# A helical minibinder against a winged helix-turn-helix regulator

The target is a winged helix-turn-helix transcriptional regulator from Acidobacteriota.

Target sequence: MAKRRIDGGARLGALVEAAKGLAHPARLRLLGMLATGELCVCQMTAVIGLAPSTVSRHLSVLARGGLVAERKEGKLVFYRLNEEGIAADLLAALVGELATDATAKADRAEIVRLRRIPVATLCAADLDLVAIGVRRPSAAPRPTAGA

Starting binder, 94 residues: PPPPPPSAEEEYEALWQARQELIRQLRPIVRRFLRQRRQQGGPQTEEEYQRLEEQFEQQVKRLLDSFERRSQRPWRRYRRRERRRRRRRRRRRA

Structure prediction before any mutation:
């Protein structure tokens, strides 16, 4: 009978693990981008300018912490903010802090522009180079992301 | 003897309070980091960017370590008792 109760210690641990996802500046930028809605990994990679494997690793950390949810569509991987989990209030507060941040604003502006490109078209360009395992495509200059 | 485990309502309230306290403590750390990154105008050296990022990461780590210790004390006693009960049941069945 005791085992049917909600384990508050485990839920507090899950909250701490979610908050640990915030302990990296790159992950703050990814969360700020995702505040605009669901995004493919290639869209976020194009804006942030890190190696695709590094971006995927950060997104995995966020997913393990319950801050984002993953969705696969063929070879494409999408992420969205998890606004229904134990850390939803924490996530909302963080997004609020990012709303006035210059870097986060620039990232969101770039994401808005990239969303006008069909995801399959944009990700296909990335996938060609990644598929052969040499490197990601030549990074488009990050005119506003580097600020 | 240790106190009984909290009710479902008590667990919900404690979890809600823990979330609010964590948000209250984390927001100024994030806000300060974002301001410091922006307000150090002009070109910044890579070393200065790395130092700010490391300070941020350490501040969050310290907060979370302290928060976890403070906020999970009541549950740690309950979880230890539950693990001991499971071990005793397994040994009796083996």
């Amino acid at each position: 009978m005791a085992k049917r109760r909600i384990d508050g210690g485990a839920r507090l641990g899950a909250l701490v693990e979610a908050a640990k996802g915030l302990a990296h500046p790159a992950r703050l930028r990814l969360l700020g981008m995702l505040a605009t809605g669901e995004l493919c990994v290639c869209q976020m990679t194009a804006v942030i300018g890190l190696a695709p494997s590094t971006v995927s690793r950060h997104l995995s950390v966020l997913a393990r912490g319950g801050l984002v949810a993953e969705r696969k569509e063929g070879k494409l991987v999408f992420y969205r903010l998890n606004e229904e989990g134990i850390a939803a209030d924490l996530l909302a507060a963080l997004v609020g802090e990012l709303a006035t941040d210059a870097t986060a604003k620039a990232d969101r502006a770039e994401i808005v522009r990239l969303r006008r490109i069909p995801v399959a078209t944009l990700c296909a360009a990335d996938l060609d180079l990644v598929a052969i395992g040499v490197r990601r495509p030549s990074a488009a200059p990050r005119p506003t992301a580097g600020a | 003897p240790p106190p009984p485990p909290p009710s479902a309502e008590e667990e919900y309230e404690a979890l809600w309070q823990a979330r609010q306290e964590l948000i209250r403590q984390l927001r100024p750390i994030v806000r300060r980091f974002l301001r410091q990154r922006r307000q150090q105008g002009g070109p910044q050296t890579e070393e200065e960017y790395q130092r700010l990022e490391e300070q941020f990461e350490q501040q969050v780590k310290r907060l979370l370590d302290s928060f976890e210790r403070r906020s999970q004390r009541p549950w740690r006693r309950y979880r230890r008792r539950e693990r001991r009960r499971r071990r005793r049941r397994r040994r009796r069945r083996a």

The binder's first helix lays Leu15, Ile23, Val30, Phe33 and Leu34 along a largely hydrophobic target surface, while its Arg19, Arg27, Arg31 and Arg37 form salt bridges with the target's Asp89, Glu97 and Asp101. The second helix covers target residues from Leu15 to Leu28, using Phe56, Val60, Leu64 and Phe67 among others. From the third helix, Trp75 reaches the target's Gly8, Gly9 and Leu12.

All structures and binding outcomes here are computed, not measured. Each design mutates the incumbent, the best binder so far.

## 1. Ala8→Asp + Phe56→His + Ser71→His

This design loses to the incumbent on predicted affinity. Phe56 packs against the target's Ala23, Pro25 and Leu28; histidine trades that for a hydrogen bond to the backbone of target Leu22, probably a poor exchange on a nonpolar patch. His71 settles against target Leu12, and Asp8 only grazes target Arg4.

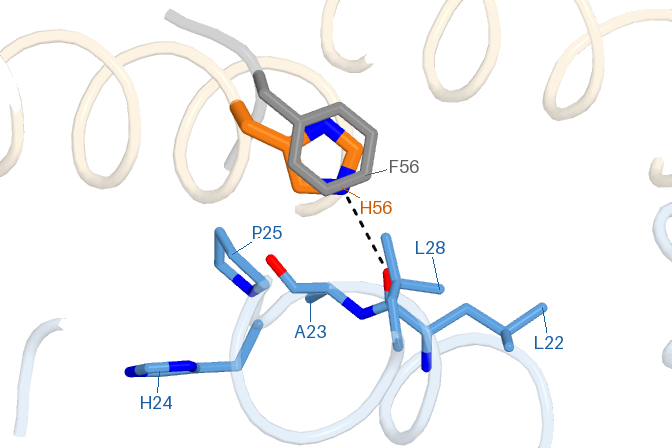
Phe56→His near target Leu22, Ala23, Pro25 and Leu28, with the old side chain gray, the new one orange and target residues blue. Dashes in these pictures mark polar contacts in a single prediction; a bond that most other predictions lack is treated as absent in the text.

## 2. Arg19→His + Arg27→Ser + Glu68→Asn

These mutations are a large loss for predicted binding. No reliable pose emerges, so only the old contacts can be read: the arginines bridge to the target's Asp89 and Glu97, and Glu68 rests on target Val16. All three replacements are shorter and may cover less surface.

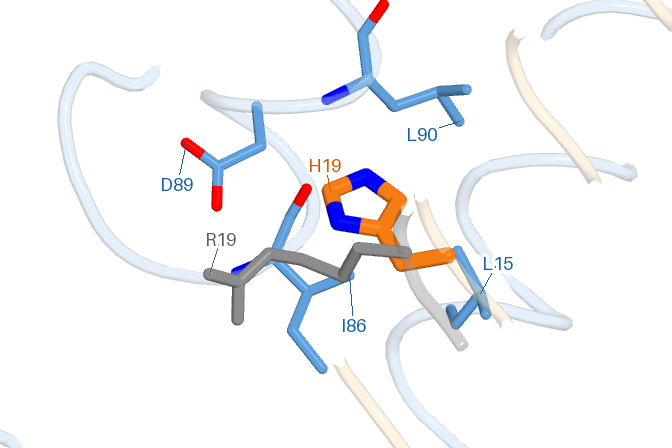
Arg19→His beside target Leu15, Ile86, Asp89 and Leu90.

## 3. Leu15→His + Gln72→Ala + Arg79→Lys

The variant is predicted to associate far less readily than the incumbent, and its placement is uncertain. Gln72 and Arg79 only brush target Gly9, whereas binder Leu15 nestles among the target's Arg11, Leu12 and Ile86. A polar ring in that greasy spot is the likeliest culprit.

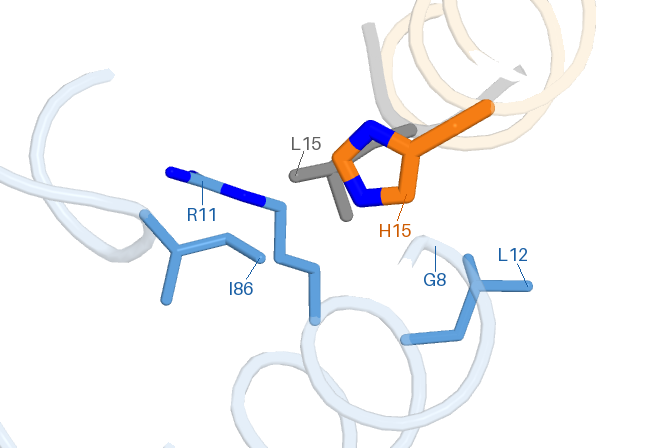
Leu15→His among target Gly8, Arg11, Leu12 and Ile86.

## 4. Glu57→Gln + Leu64→Tyr + Ser71→Trp

This set falls far short of the incumbent in prediction, with no dependable pose. Leu64 lies against the target's Ala19 and Lys20, where tyrosine may be too bulky. Tryptophan could likewise crowd target Leu12, and the change at Glu57, next to target Pro25, cannot be judged separately.

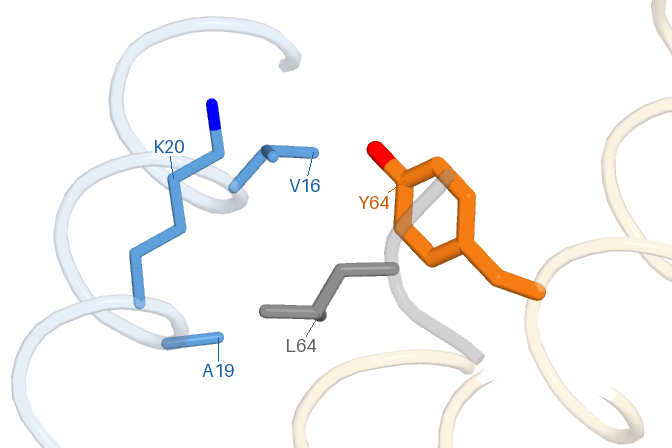
Leu64→Tyr, overlaid on the earlier pose, with target Val16, Ala19 and Lys20.

## 5. Ile23→Leu + Arg27→Lys + Glu82→Gln

The computed effect on binding is strongly negative, conservative as the mutations look. Leu23 keeps target Leu90 but lets go of Asp89, and Lys27 keeps target Ala93 but loses the salt bridge to Glu97. Neither seems to gain anything in return. Position 82 stays off the interface.

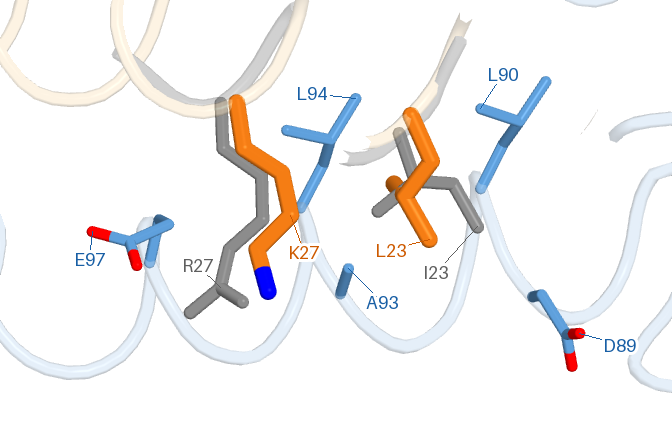
Ile23→Leu and Arg27→Lys facing target Asp89, Leu90, Ala93, Leu94 and Glu97.

## 6. Phe33→Ile + Val60→Tyr + Trp75→Thr

The design trails the incumbent badly on predicted affinity and cannot be placed with confidence. Isoleucine may not reach the target's Pro25 and Leu28 as Phe33 does, and tyrosine may overfill Val60's place against target Ala23. The tryptophan that covers target Gly8, Gly9 and Leu12 goes too.

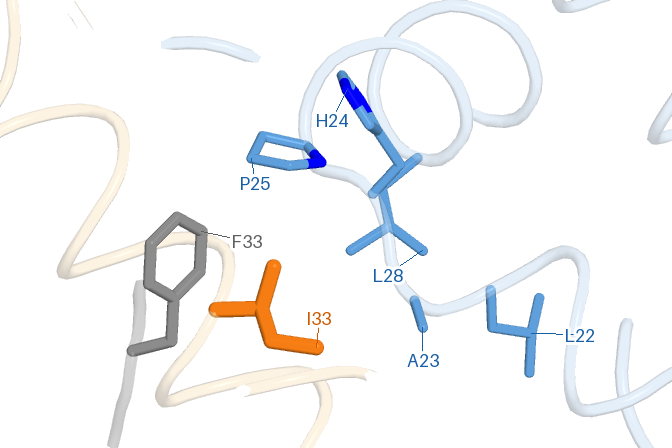
Phe33→Ile near target Leu22, Ala23, His24, Pro25 and Leu28.

## 7. Gln72→Arg + Trp75→Val + Glu82→Leu

This combination is a loss for modelled binding. None of the new side chains holds onto the target, so Trp75's packing goes unreplaced. Far away, binder Arg37 loses its salt bridge to target Asp101. The contacts do not settle which loss matters.

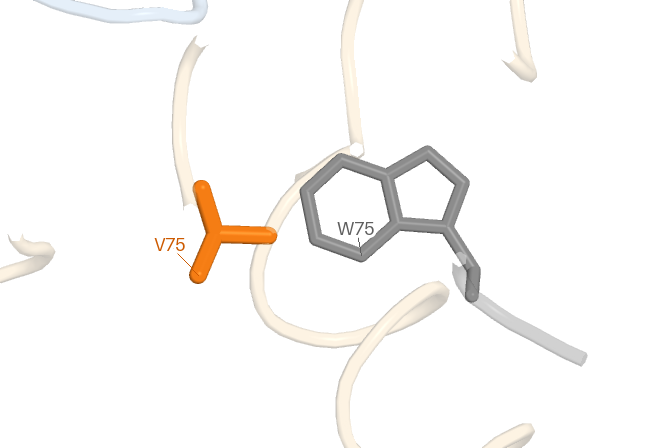
Trp75→Val, with the old binder overlaid on the new pose and no target residue close enough to draw.

## 8. Arg19→Glu + Leu64→Ile + Ser71→His

The variant is predicted to associate more readily and becomes the incumbent. Glu19 swaps a salt bridge with target Asp89 for one with target Arg11 and still packs on target Leu15, though it now sits near Asp89's like charge. Ile64 retains the target's Ala19 and Lys20, and His71 packs on target Leu12, which serine hardly reaches. His71 also appears in design 1, so it guarantees nothing by itself.

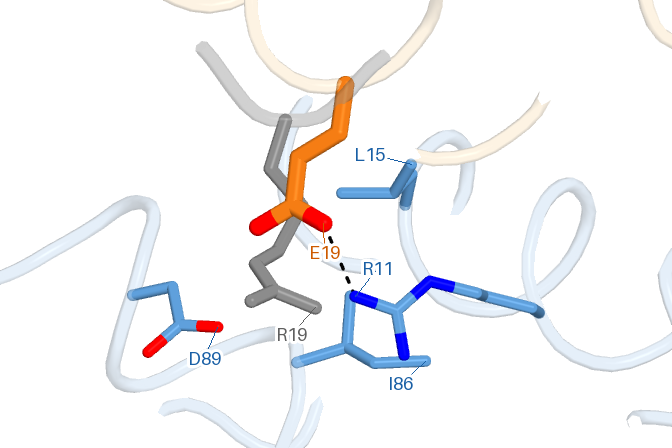
Arg19→Glu among target Arg11, Leu15, Ile86 and Asp89.

## 9. Glu11→Met + Arg31→Lys + Ile64→Phe

These mutations leave the binder far behind the incumbent in prediction, without a trustworthy pose. Glu11 pairs with target Arg5, which methionine cannot do, and lysine may not reproduce Arg31's bridge to target Glu97. Phe64, like the earlier tyrosine, may be too large beside target Ala19.

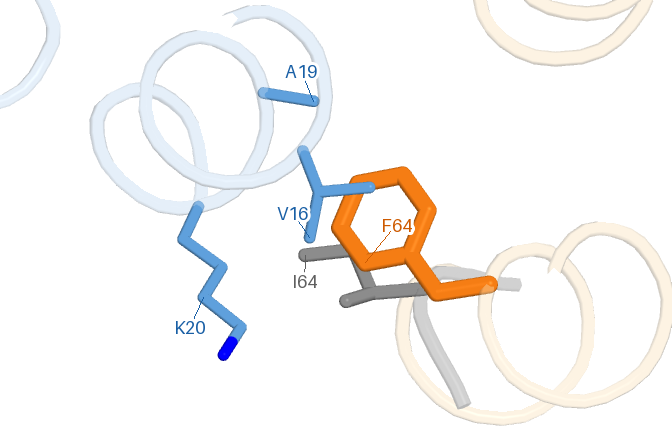
Ile64→Phe against target Val16, Ala19 and Lys20.

## 10. Tyr49→Glu + Glu57→Leu + Arg86→Tyr

The predicted effect on binding is sharply negative. Glu49 gives up the tyrosine's contact with target Pro143. Leu57 meets target Ala23 instead of His24 and Pro25, and binder Phe56 also slips off Pro25; uncovering that proline plausibly contributes. Position 86 makes no lasting contact either way.

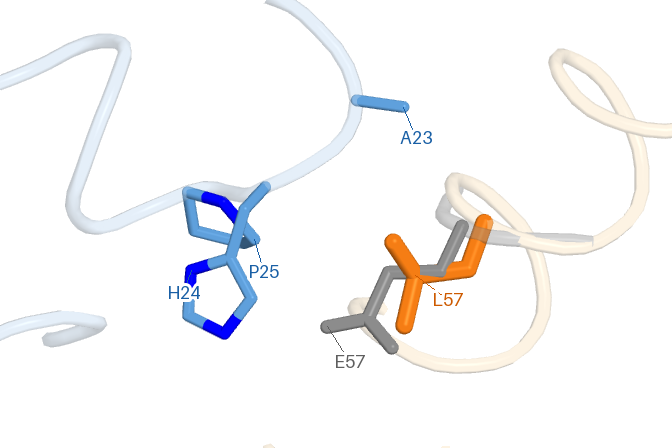
Glu57→Leu beside target Ala23, His24 and Pro25.

## 11. Arg27→Ile + Glu68→Lys + Trp75→Val

This design wins on predicted affinity and becomes the incumbent. By now Arg27 merely packs on the target's Ala93 and Glu97; isoleucine keeps both and adds Leu94, suggesting that a branched hydrophobe suits the site. Binder Glu19 gains packing on target Ala87 and Asp89 and a hydrogen bond to the latter's backbone. Lys68 stays on target Val16, despite the like charge of target Lys20 nearby. Val75 again makes no steady contact, so the tryptophan appears dispensable here.

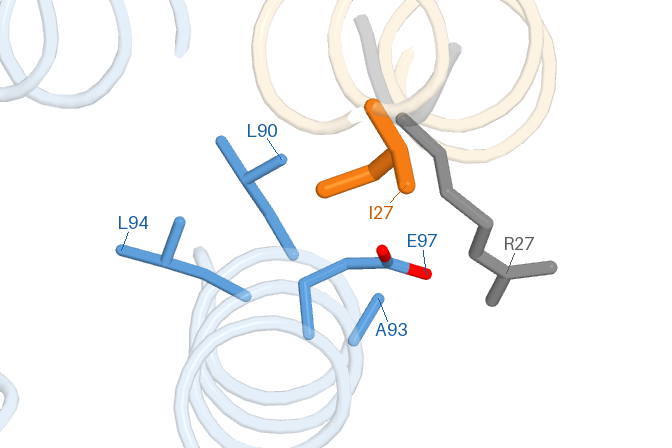
Arg27→Ile facing target Leu90, Ala93, Leu94 and Glu97.

## 12. Ser7→Leu + Ala18→Leu + Phe56→His

These mutations are a heavy loss for predicted binding. Neither leucine engages the target. His56 bonds to the backbone of target Leu22 and touches Ala23, abandoning His24, Pro25 and Leu28. The pose shifts, and binder Glu19 loses its backbone bond to target Asp89 while regaining Arg11.

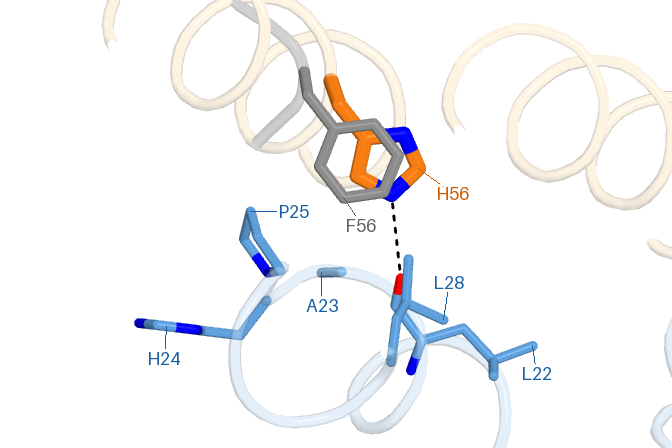
Phe56→His near target Leu22, Ala23, His24, Pro25 and Leu28.

## 13. Leu26→Asn + Phe33→Trp + Glu53→Trp

The variant is expected to associate much less readily than the incumbent, and no convincing pose is found. Leu26 contacts the target's Ala19, Leu22 and Leu90, a nonpolar setting ill suited to asparagine. Phe33 and Glu53 both lie on target Pro25, where two tryptophans may not fit.

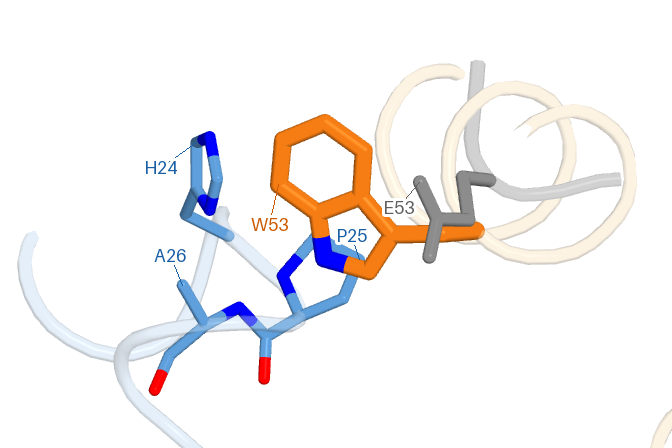
Glu53→Trp, overlaid on the earlier pose, with target His24, Pro25 and Ala26.

## 14. Tyr12→Arg + Trp16→Arg + Leu22→Phe

This set underperforms the incumbent in prediction. The arginines lose the aromatics' glancing contacts with target Arg11 and Asp89. Phe22 keeps target Ala19 and adds Leu15, but the pose moves: binder Leu15 leaves target Arg11, and Glu19 loses its backbone bond to target Asp89. The larger ring may be wedging the helix away.

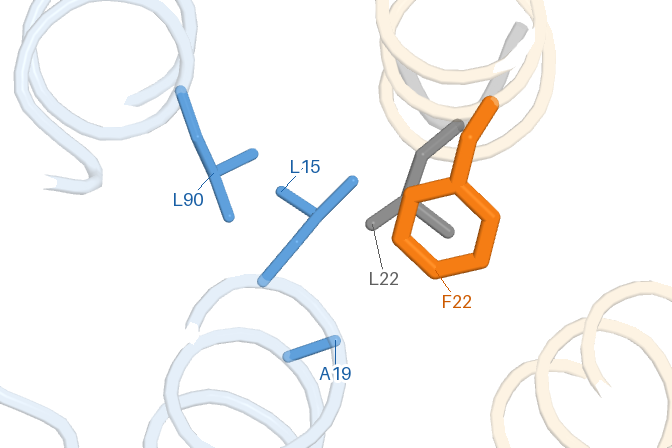
Leu22→Phe among target Leu15, Ala19 and Leu90.

## 15. Ala18→Ser + Glu53→Leu + Phe56→Gln

The computed effect on binding is strongly negative, and the pose is unresolved. Ala18 scarcely reaches the target, but Glu53 and Phe56 both cover target Pro25. Glutamine, like histidine, is probably too polar to stand in for the phenyl ring.

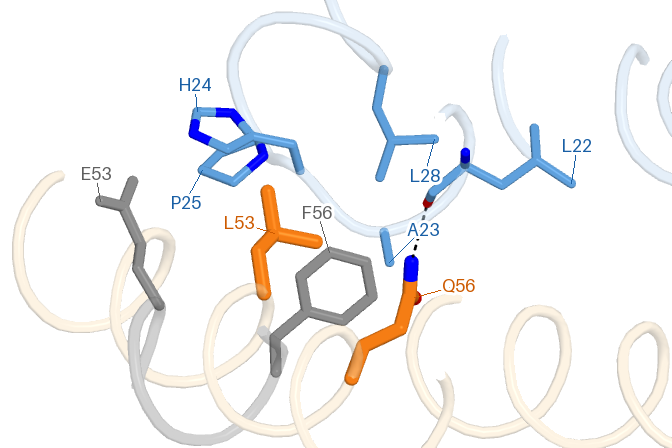
Phe56→Gln and Glu53→Leu near target Leu22, Ala23, His24, Pro25 and Leu28.

## 16. Phe56→His + Glu57→Leu + Val60→Thr

The design loses heavily on predicted affinity. All three new side chains gather on target Ala23, and His56 again bonds to the backbone of target Leu22. Positions 56 and 57 thus release the target's His24 and Pro25. The binder shifts, and its Glu19 loses the backbone bonds to target Asp89 and Leu90.

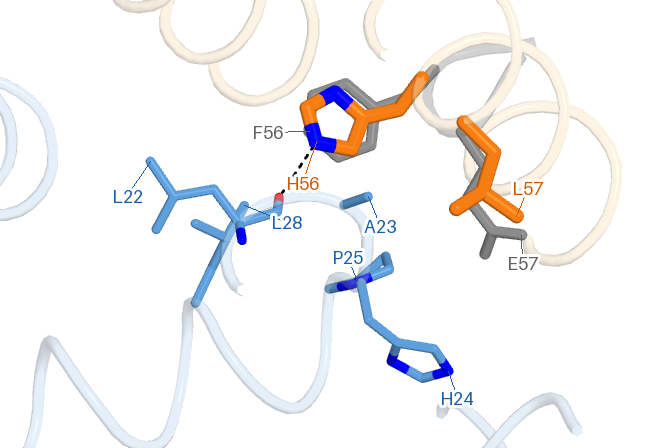
Phe56→His and Glu57→Leu beside target Leu22, Ala23, His24, Pro25 and Leu28.

## 17. Gln44→Lys + Ile64→Met + Phe67→Ser

These mutations are a large loss for modelled binding and yield no credible pose. Serine cannot replace Phe67's cover of the target's Leu12 and Val16, and flexible methionine may fit target Ala19 and Lys20 less snugly than isoleucine. Gln44 lies in a loop without steady target contact.

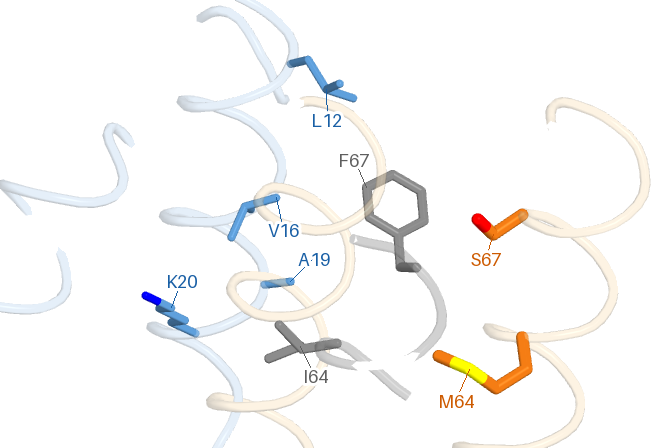
Ile64→Met and Phe67→Ser, overlaid on the earlier pose, with target Leu12, Val16, Ala19 and Lys20.

## What the target wants

The best binder is design 11, carrying Arg19→Glu + Arg27→Ile + Leu64→Ile + Glu68→Lys + Ser71→His + Trp75→Val. It is predicted to bind far better than the start, with a confidently modelled interface.

Final sequence: PPPPPPSAEEEYEALWQAEQELIRQLIPIVRRFLRQRRQQGGPQTEEEYQRLEEQFEQQVKRLIDSFKRRHQRPVRRYRRRERRRRRRRRRRRA

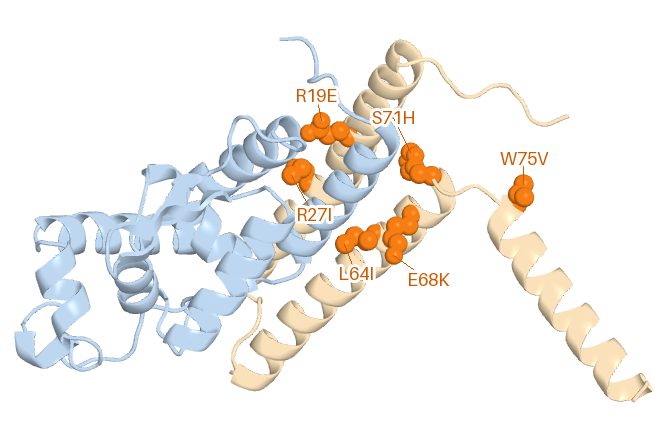
The whole final complex, target pale blue and binder pale orange, with side chains that differ from the start as orange spheres.

Because the mutations come in groups, single-position preferences remain inferences. On the first helix, the predictions favor aliphatic side chains at binder positions 15, 22, 23, 26, 27, 30 and 34, including isoleucine at 27 against the target's Ala93 and Leu94. They favor Glu19 by the backbone of target Asp89 and Leu90, and keeping Arg31 and Arg37 opposite target Glu97 and Asp101.

Around target Pro25 and Leu28, they favor phenylalanine at binder positions 33 and 56, flanked by Glu53 and Glu57. Further along the second helix, they favor compact Val60 and Ile64 over the target's Ala23 and Ala19, then Phe67 and His71 over its Leu12.

What they disfavor is polar replacements at binder positions 15, 26, 56 and 67, aromatic bulk at 22, 60 and 64, and trading broad nonpolar packing for a lone hydrogen bond.